Q: The target is an ACT domain-containing protein from Alphaproteobacteria: MIAGMAPRLVPGDVCFVTVHETEVAALLPSARAMMRESEGVTLVLPLAHPRCPDGALALRQITLSVRSALDGVGLTAAVSAALAARGIPCNVIAGACHDHLFVPATREEEAQQTLVALADATR

The starting antibody Fv, numbered sequentially along each chain, is: VH: EVQLVESGGGLVKPGGSLRLSCAASGFTSSSPFMHWVRQTPEKRLEWVATIYSDGGLKYFPDSVKGRFTISRDNAKNSLYLQMNSLRAEDTAVYYCARPVYYYEDGEYHYRYVWGQGTTVTVSS VL: DIVMTQTPLSLSVTPGQPASISCKSSQRFLYDYDKPAVNWYLQKPGQSPQLLIYYLSFRASGVPDRFSGSGSGTDFTLKISRVEAEDVGVYYCMQLYDNKRTFGGGTKVEIK

Predicted starting complex, target first:
């Protein structure tokens, strides 16, 4: 699984933003992800969307091409540990098909290289 | 009323430098990003630069990367474009632009505000 | 570099008739990650450009519902269901891809 994950940088930067429930219908078509929380609704939006707050952290999405196992534990742990060892913040959304990572846009190439090296090393 | 006003355009020789300014007024909220877009004498539109509000992210097309710098001063509501090593193909009307995004009467409204432009001519 | 090829270069339309403008990108969007970030702008004579359509199909504030955008893959279309005199000007598509913006060459729309 780790050896075959084939990490891919997804074009375009994103932000995470908390919005009110009444905003969701208008914003969701532009969003890559959504999660309802007690503070509001988190959306992952393109950084170029004007709803992204002033000063929002710019993130880059890396999608792991290997198929996700929602009941699995090994892949997310290994990926998070490898990035943490380099001091790279990582947010993870485990989708039904693939896992998606969100790293600082300024560290995207380093993060990508770290994951490629991880995949190569576990062969 | 919301307004963007560009200034600093003029005639400059190839290899020269010029600094453009864009003053914003009438806006009720800061913008998450701002742009410079130019229009050539042939009426082509060309994106020139984008800056995000944190100032850490700036993007440029390859045609100007390394020669142009973008900056903003949020306290003065101002956007700047420093143009170095100017070439004849940089001749254009330069616009600044920013989004306006707000919620009113159950709907979200999105539009762009553009200035009227400032003319840069690069000629021997 | 990404190229946005816009057709036709000009268009003469009888008032009240529909019009269609096409834009083709050299770079395919990935729909499973992004809604296509294709915008349409109108520059009326003597004015700065104004946003008509953003993210493929959303109308900007104040834009009449006779304007609509659509497309997929590399092919994008702006439609005007009934052209009015105020619609004259030059129309530009624009693609935002990987933090870079590329405009099409423009389509001049005139009234016959």
């Amino acid at each position: 699984m780790i050896a075959g994950m084939a990490p891919r940088l997804v074009p375009g930067d994103v932000c995470f933003v908390t919005v009110h429930e009444t905003e969701v219908a208008a914003l969701l078509p532009s969003a890559r992800a959504m999660m309802r929380e007690s503070e509001g609704v988190t959306l992952v939006l393109p950084l170029a969307h004007p709803r992204c707050p002033d000063g929002a952290l710019a993130l880059r999405q890396i999608t792991l091409s290997v198929r996700s196992a929602l009941d699995g534990v090994g892949l997310t742990a290994a990926v998070s540990a490898a990035l943490a060892a380099r001091g790279i913040p990582c947010n993870v959304i485990a989708g039904a098909c693939h896992d998606h990572l969100f790293v600082p846009a300024t560290r995207e190439e380093e993060a990508q290289q770290t994951l490629v090296a991880l995949a190569d090393a576990t062969r | 009323e919301v307004q963007l006003v560009e200034s600093g355009g003029g005639l400059v020789k190839p290899g020269g430098s010029l600094r453009l300014s864009c003053a914003a007024s009438g806006f009720t909220s800061s913008s998450p990003f701002m742009h410079w877009v130019r229009q050539t004498p042939e009426k082509r539109l060309e994106w020139v630069a984008t800056i995000y509000s944190d100032g850490g992210l700036k993007y440029f097309p390859d045609s100007v990367k390394g020669r142009f710098t973008i900056s903003r001063d949020n306290a003065k509501n101002s956007l700047y474009l420093q143009m170095n090593s100017l070439r004849a193909e940089d001749t254009a009307v330069y616009y600044c632009a920013r989004p306006v995004y707000y919620y009113e009467d159950g709907e979200y409204h999105y539009r762009y505000v553009w200035g009227q432009g400032t003319t840069v001519t690069v000629s021997s | 570099d990404i190229v946005m090829t816009q057709t036709p270069l000009s268009l003469s339309v009888t008032p009240g008739q529909p019009a269609s403008i096409s834009c083709k990108s050299s770079q395919r969007f990935l729909y499973d990650y992004d809604k296509p970030a294709v915008n349409w702008y109108l520059q009326k004579p003597g004015q700065s450009p104004q946003l008509l359509i953003y993210y493929l199909s959303f109308r900007a504030s104040g834009v009449p519902d006779r304007f609509s955008g659509s497309g997929s893959g590399t092919d994008f279309t702006l439609k005007i269901s009934r052209v009015e005199a105020e619609d004259v000007g030059v129309y530009y598509c624009m693609q935002l891809y990987d933090n870079k913006r590329t405009f099409g060459g423009g389509t001049k729309v005139e009234i016959k």

A: Every structure and outcome here is predicted, and none is measured.

Q: What does heavy Y110P, in CDR-H3, do?

A: It ranks far worse than the starting design, which remains the baseline. The tyrosine rests against target P50, whereas the variant cannot be placed reliably on the target. Aromatic rings pair well with proline, so losing that ring may be costly, and the new proline could also distort the loop.

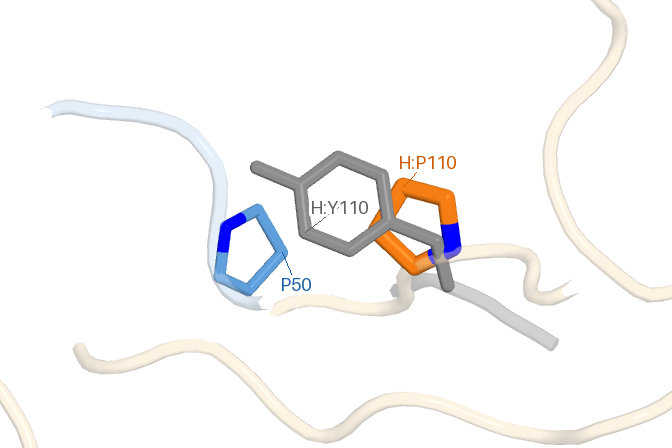
Heavy Y110P is overlaid on the earlier pose beside target P50, with the old side chain gray, the new one orange and the target blue. Only one of the repeated predictions is pictured each time, with dashes for its possible hydrogen bonds; the description keeps to bonds found in a majority of the models.

Q: And heavy P99D + light Y97V, in the two CDR3 loops?

A: The pair comes out far behind in the prediction. In the baseline, heavy P99 meets target P50 and light Y97 meets target P11, but the variant has no trustworthy pose. A charge beside one proline and a smaller side chain beside the other could each hurt.

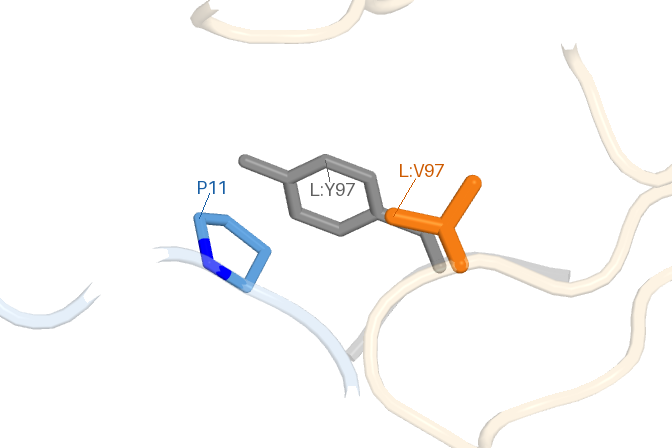
Light Y97V is shown with target P11.

Q: How does heavy G56R, in CDR-H2, fare?

A: It ranks better and becomes the baseline. Glycine has no consistent contact, while arginine reaches target T106, so the added reach may explain the gain. Heavy F33 also picks up target L47, and heavy Y52 gains target A58 and a hydrogen bond to the A56 backbone. In exchange, heavy F33 leaves target P50 and heavy S53 loses its hydrogen bonds to target D54 and G55.

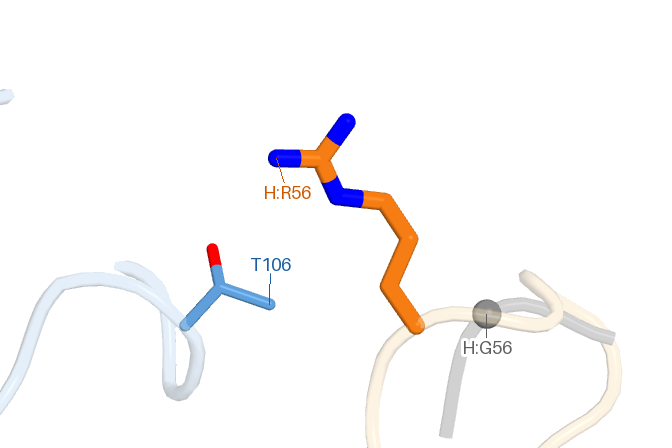
Heavy G56R is shown with target T106.

Q: What about reversing a CDR-L1 charge with light D34K?

A: That is predicted to impair binding greatly, and no dependable pose emerges. The aspartate forms a salt bridge with target R32 in the starting design, though it has no stable contact in the baseline. Repulsion between lysine and that arginine is plausible, but the baseline's contacts alone don't explain the drop.

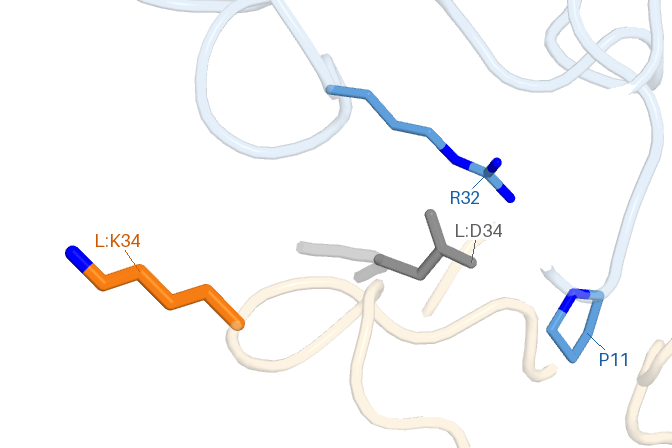
Light D34K is overlaid on the earlier pose with target P11 and R32.

Q: What happens with light N99K, in CDR-L3?

A: It ranks far worse. The asparagine hydrogen-bonds to both the backbone and side chain of target D13, and with lysine the antibody's placement becomes uncertain. Although lysine complements aspartate in charge, it probably cannot reproduce the close fit of a short amide.

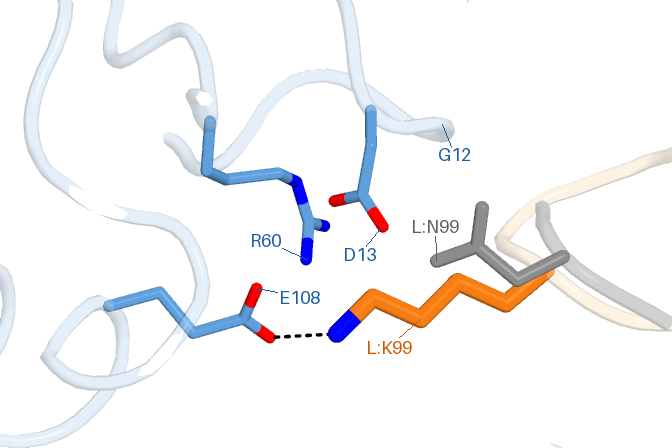
Light N99K is shown with target G12, D13, R60 and E108.

Q: And light Y55N + light N99R, in CDR-L2 and CDR-L3?

A: This variant also falls far behind in the prediction, with no reliable pose. It removes the ring lying against target H49 and the amide bonded to target D13. Arginine may share lysine's difficulty at light position 99, but either change could contribute.

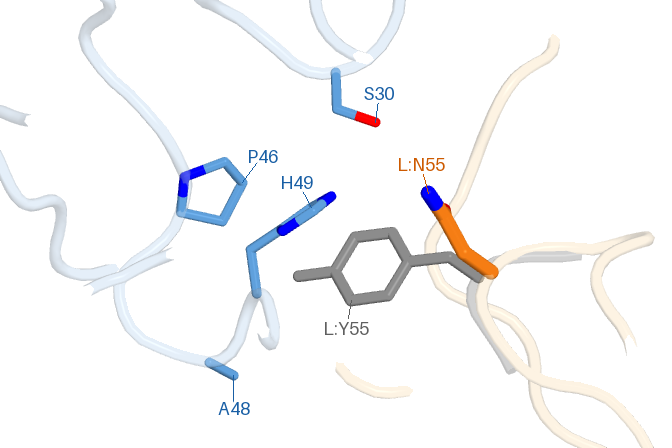
Light Y55N is overlaid on the earlier pose with target S30, P46, A48 and H49.

Q: How about heavy E104S + light P36Q, in CDR-H3 and CDR-L1?

A: Together they are predicted to improve binding greatly, and both enter the baseline. Unlike the proline, light Q36 settles against target P29 in a helix. Light Y33 gains target S30, and light N99 adds packing against target D13. Heavy position 104 has no lasting contact before or after. Glutamine offers the more visible explanation, but removing the glutamate's charge could matter too.

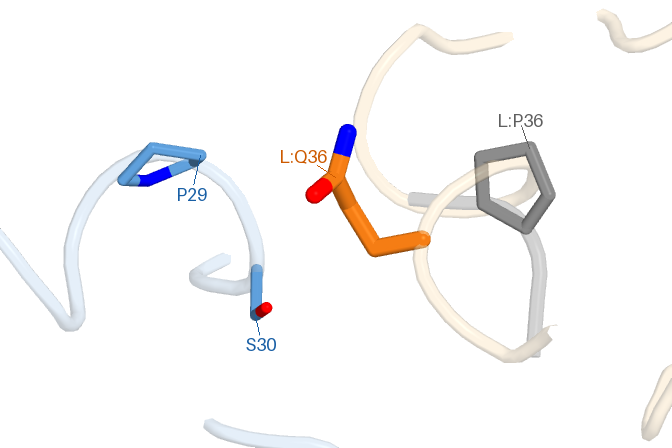
Light P36Q is shown with target P29 and S30.

Q: What comes of heavy S53R + light Y97L, in CDR-H2 and CDR-L3?

A: They rank far worse. Heavy S53 only grazes target G55, whereas arginine lies against G55 and forms a salt bridge with target D54. Light Y31 also gains a hydrogen bond to target R8. However, leucine loses the tyrosine's contact with target P11, and light N99 loses its packing against target G12 and D13. Those losses may outweigh the new bonds, though neither change is tested alone.

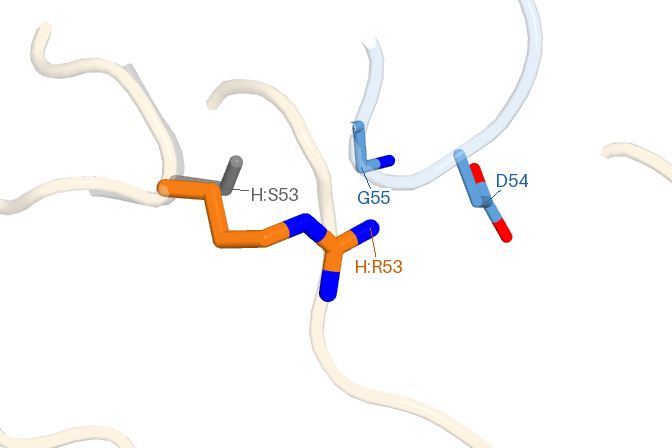
Heavy S53R is shown with target D54 and G55.

Q: And heavy Y52V + heavy Y108F, in CDR-H2 and CDR-H3?

A: This pair comes out ahead in the prediction and is carried forward. Valine gives up the tyrosine's contacts with target L47, A56 and A58. Heavy Y108 only brushes target E23 and R51, while phenylalanine sits against target P50 and R51, whose nonpolar portions may suit a ring without a hydroxyl.

Hydrogen bonds also form from heavy S53 to the target G55 backbone and from heavy Y101 to target D54. Meanwhile, heavy F33, R56 and Y101 lose target A48, T106 and P50, respectively. The benefit cannot be assigned to one change.

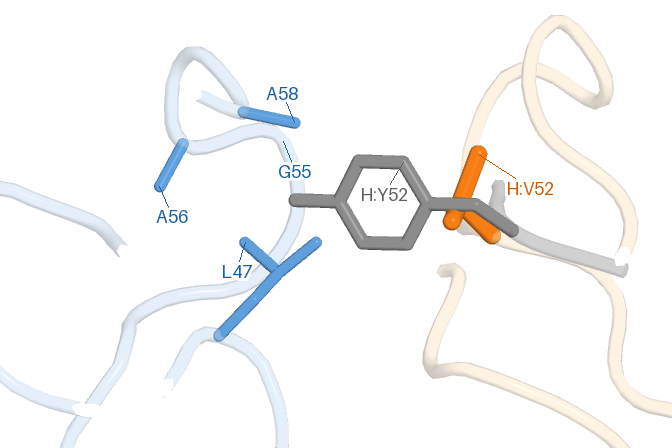
Heavy Y52V is shown with target L47, G55, A56 and A58.

Q: What do light Q36V + light D98L do, in CDR-L1 and CDR-L3?

A: They are predicted to impair binding severely, leaving the pose unresolved. In the baseline, light Q36 touches target P29 and S30, while light D98 meets target P11 and hydrogen-bonds to the G12 backbone. Branched, nonpolar side chains may fit poorly at either site, and leucine's cannot form hydrogen bonds.

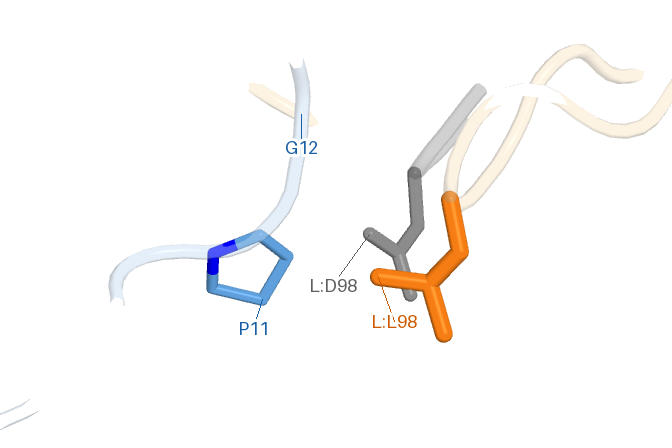
Light D98L is shown with target P11 and G12.

Q: How do light Y54F + light F58M, in the framework and CDR-L2, compare?

A: They rank worse than the baseline. Either ring at light position 54 contacts target P50. Light F58 rests on target A26 in a helix, whereas methionine merely skims target H49. Losing that flat aromatic surface is a likely cost, although the missing tyrosine hydroxyl may also count.

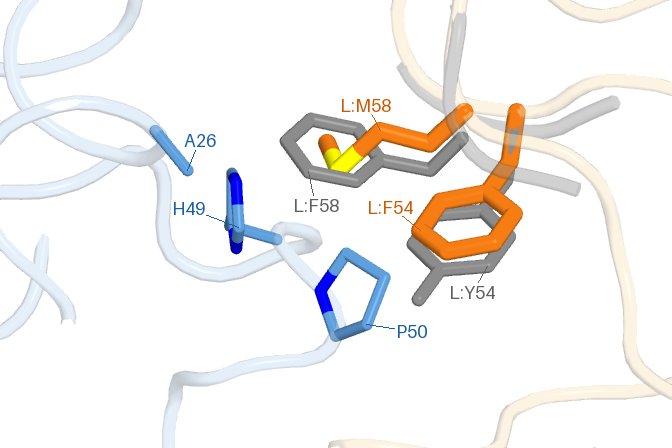
Light Y54F + light F58M are shown with target A26, H49 and P50.

Q: What about heavy V52Y + light Q36L?

A: The variant comes out behind in the prediction. Tyrosine recovers target L47, A58 and the A56 backbone, and leucine keeps glutamine's contacts with target P29 and S30. CDR-H1 gains contacts too, but heavy S53 and Y101 lose their hydrogen bonds to target G55 and D54. The larger ring may shift the heavy loops unfavorably, or light position 36 may prefer a polar residue.

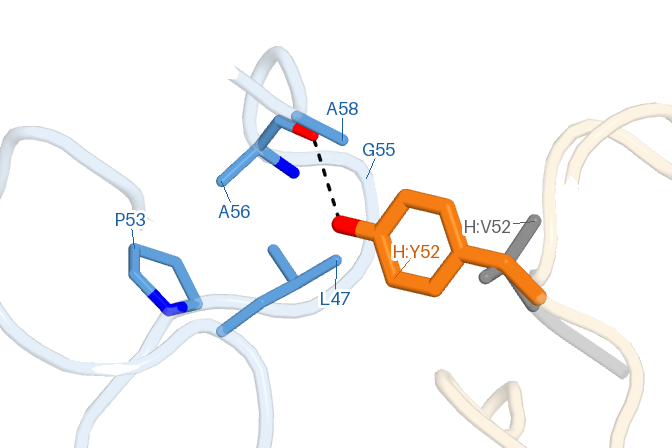
Heavy V52Y is shown with target L47, P53, G55, A56 and A58.

Q: And heavy F33W + heavy Y110F, in CDR-H1 and CDR-H3?

A: These rank worse. Tryptophan keeps target L47 and adds A48, and heavy F110 still meets target P50, but heavy S53 loses its bond to the target G55 backbone. Extra bulk at one site or the lost hydroxyl at the other could be responsible.

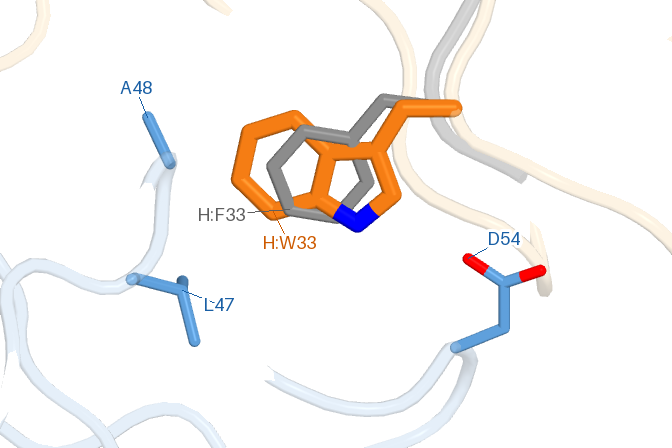
Heavy F33W is shown with target L47, A48 and D54.

Q: What is the effect of heavy P32K, in CDR-H1?

A: It ranks about level, so the baseline stays. Proline scarcely reaches target D54, while lysine contacts it and hydrogen-bonds to the backbones of target L47, H49 and C52. Heavy S53 loses its bond to target G55, and heavy Y101 switches from target D54's side chain to its backbone. These shifts, or the cost of stripping water from lysine, may cancel the gains.

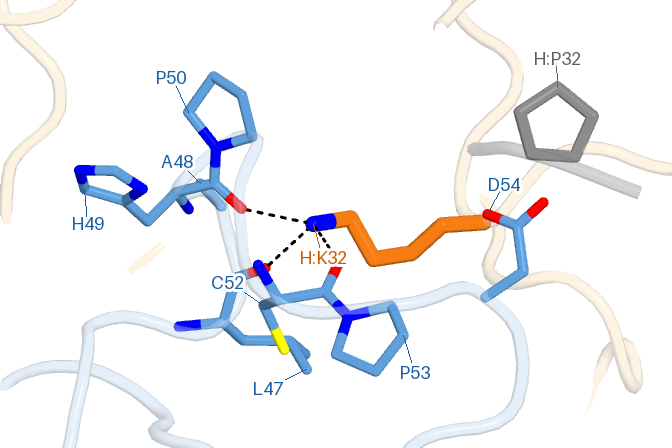
Heavy P32K is shown with target residues including L47, H49, C52 and D54.

Q: How do heavy S53N + heavy F108I fare?

A: They are predicted to impair binding. Asparagine bonds to target D54 in place of serine's bond to the G55 backbone, while isoleucine retains target P50 and R51. Despite some added packing elsewhere, heavy Y101 loses target D54 and heavy Y103 loses its hydrogen bond to target R51. Asparagine may compete for the aspartate, or isoleucine may support CDR-H3 less well than a ring.

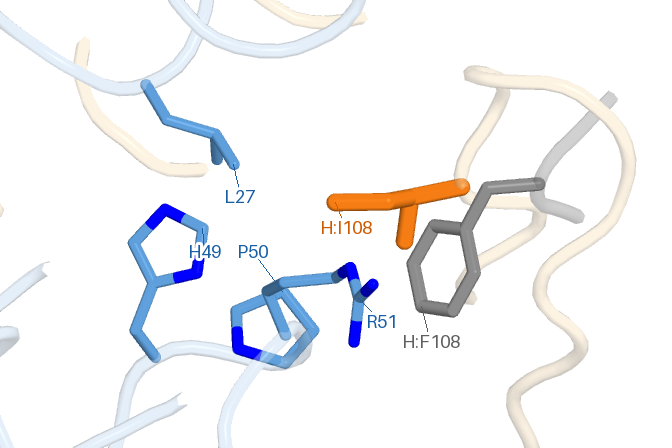
Heavy F108I is shown with target L27, H49, P50 and R51.

Q: Which design ranks best overall?

A: The one carrying heavy Y52V + heavy G56R + heavy E104S + heavy Y108F + light P36Q. It ranks far better than the start, and its interface is predicted with confidence.

Its sequence is: VH: EVQLVESGGGLVKPGGSLRLSCAASGFTSSSPFMHWVRQTPEKRLEWVATIVSDGRLKYFPDSVKGRFTISRDNAKNSLYLQMNSLRAEDTAVYYCARPVYYYSDGEFHYRYVWGQGTTVTVSS VL: DIVMTQTPLSLSVTPGQPASISCKSSQRFLYDYDKQAVNWYLQKPGQSPQLLIYYLSFRASGVPDRFSGSGSGTDFTLKISRVEAEDVGVYYCMQLYDNKRTFGGGTKVEIK

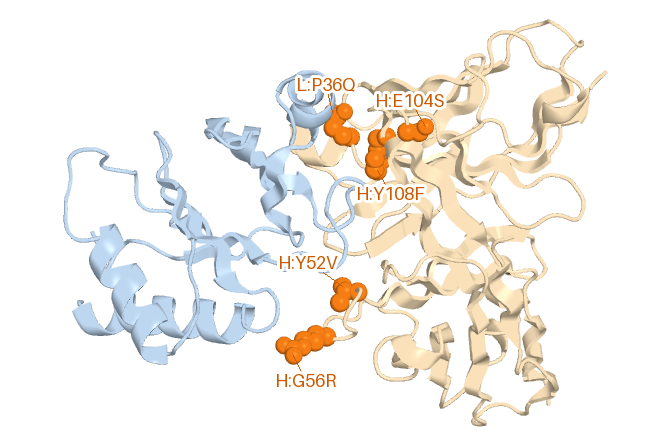
The whole final complex is shown with the target pale blue, the binder pale orange and side chains that differ from the start as orange spheres.

Q: What does this target want from a binder?

A: The predictions favor aromatic rings around the target loop from L47 to R51, supplied by heavy F33, F108 and Y110 and light Y54 and Y55. They also favor hydrogen bonds from heavy Y103, Y101 and a small S53 to target R51, D54 and G55, respectively. Arginine is preferred over glycine at heavy position 56, although its contact does not persist, and heavy L57 covers target A105 and T106. Heavy V52, S104 and F108 and light Q36 are supported only by paired changes.

Along target A26, P29 and S30, the preferred design places aromatic light F58 and Y33 and polar Q36. At target P11 to D13, it keeps short polar light D98 and N99, with heavy Y59 adding a hydrogen bond.

The clearest things to avoid are proline at heavy position 110 and lysine at light positions 34 and 99. Paired changes also caution against removing the rings at light positions 55, 58 and 97. Extra contacts alone do not ensure better predicted binding, especially when existing hydrogen bonds or packing are displaced.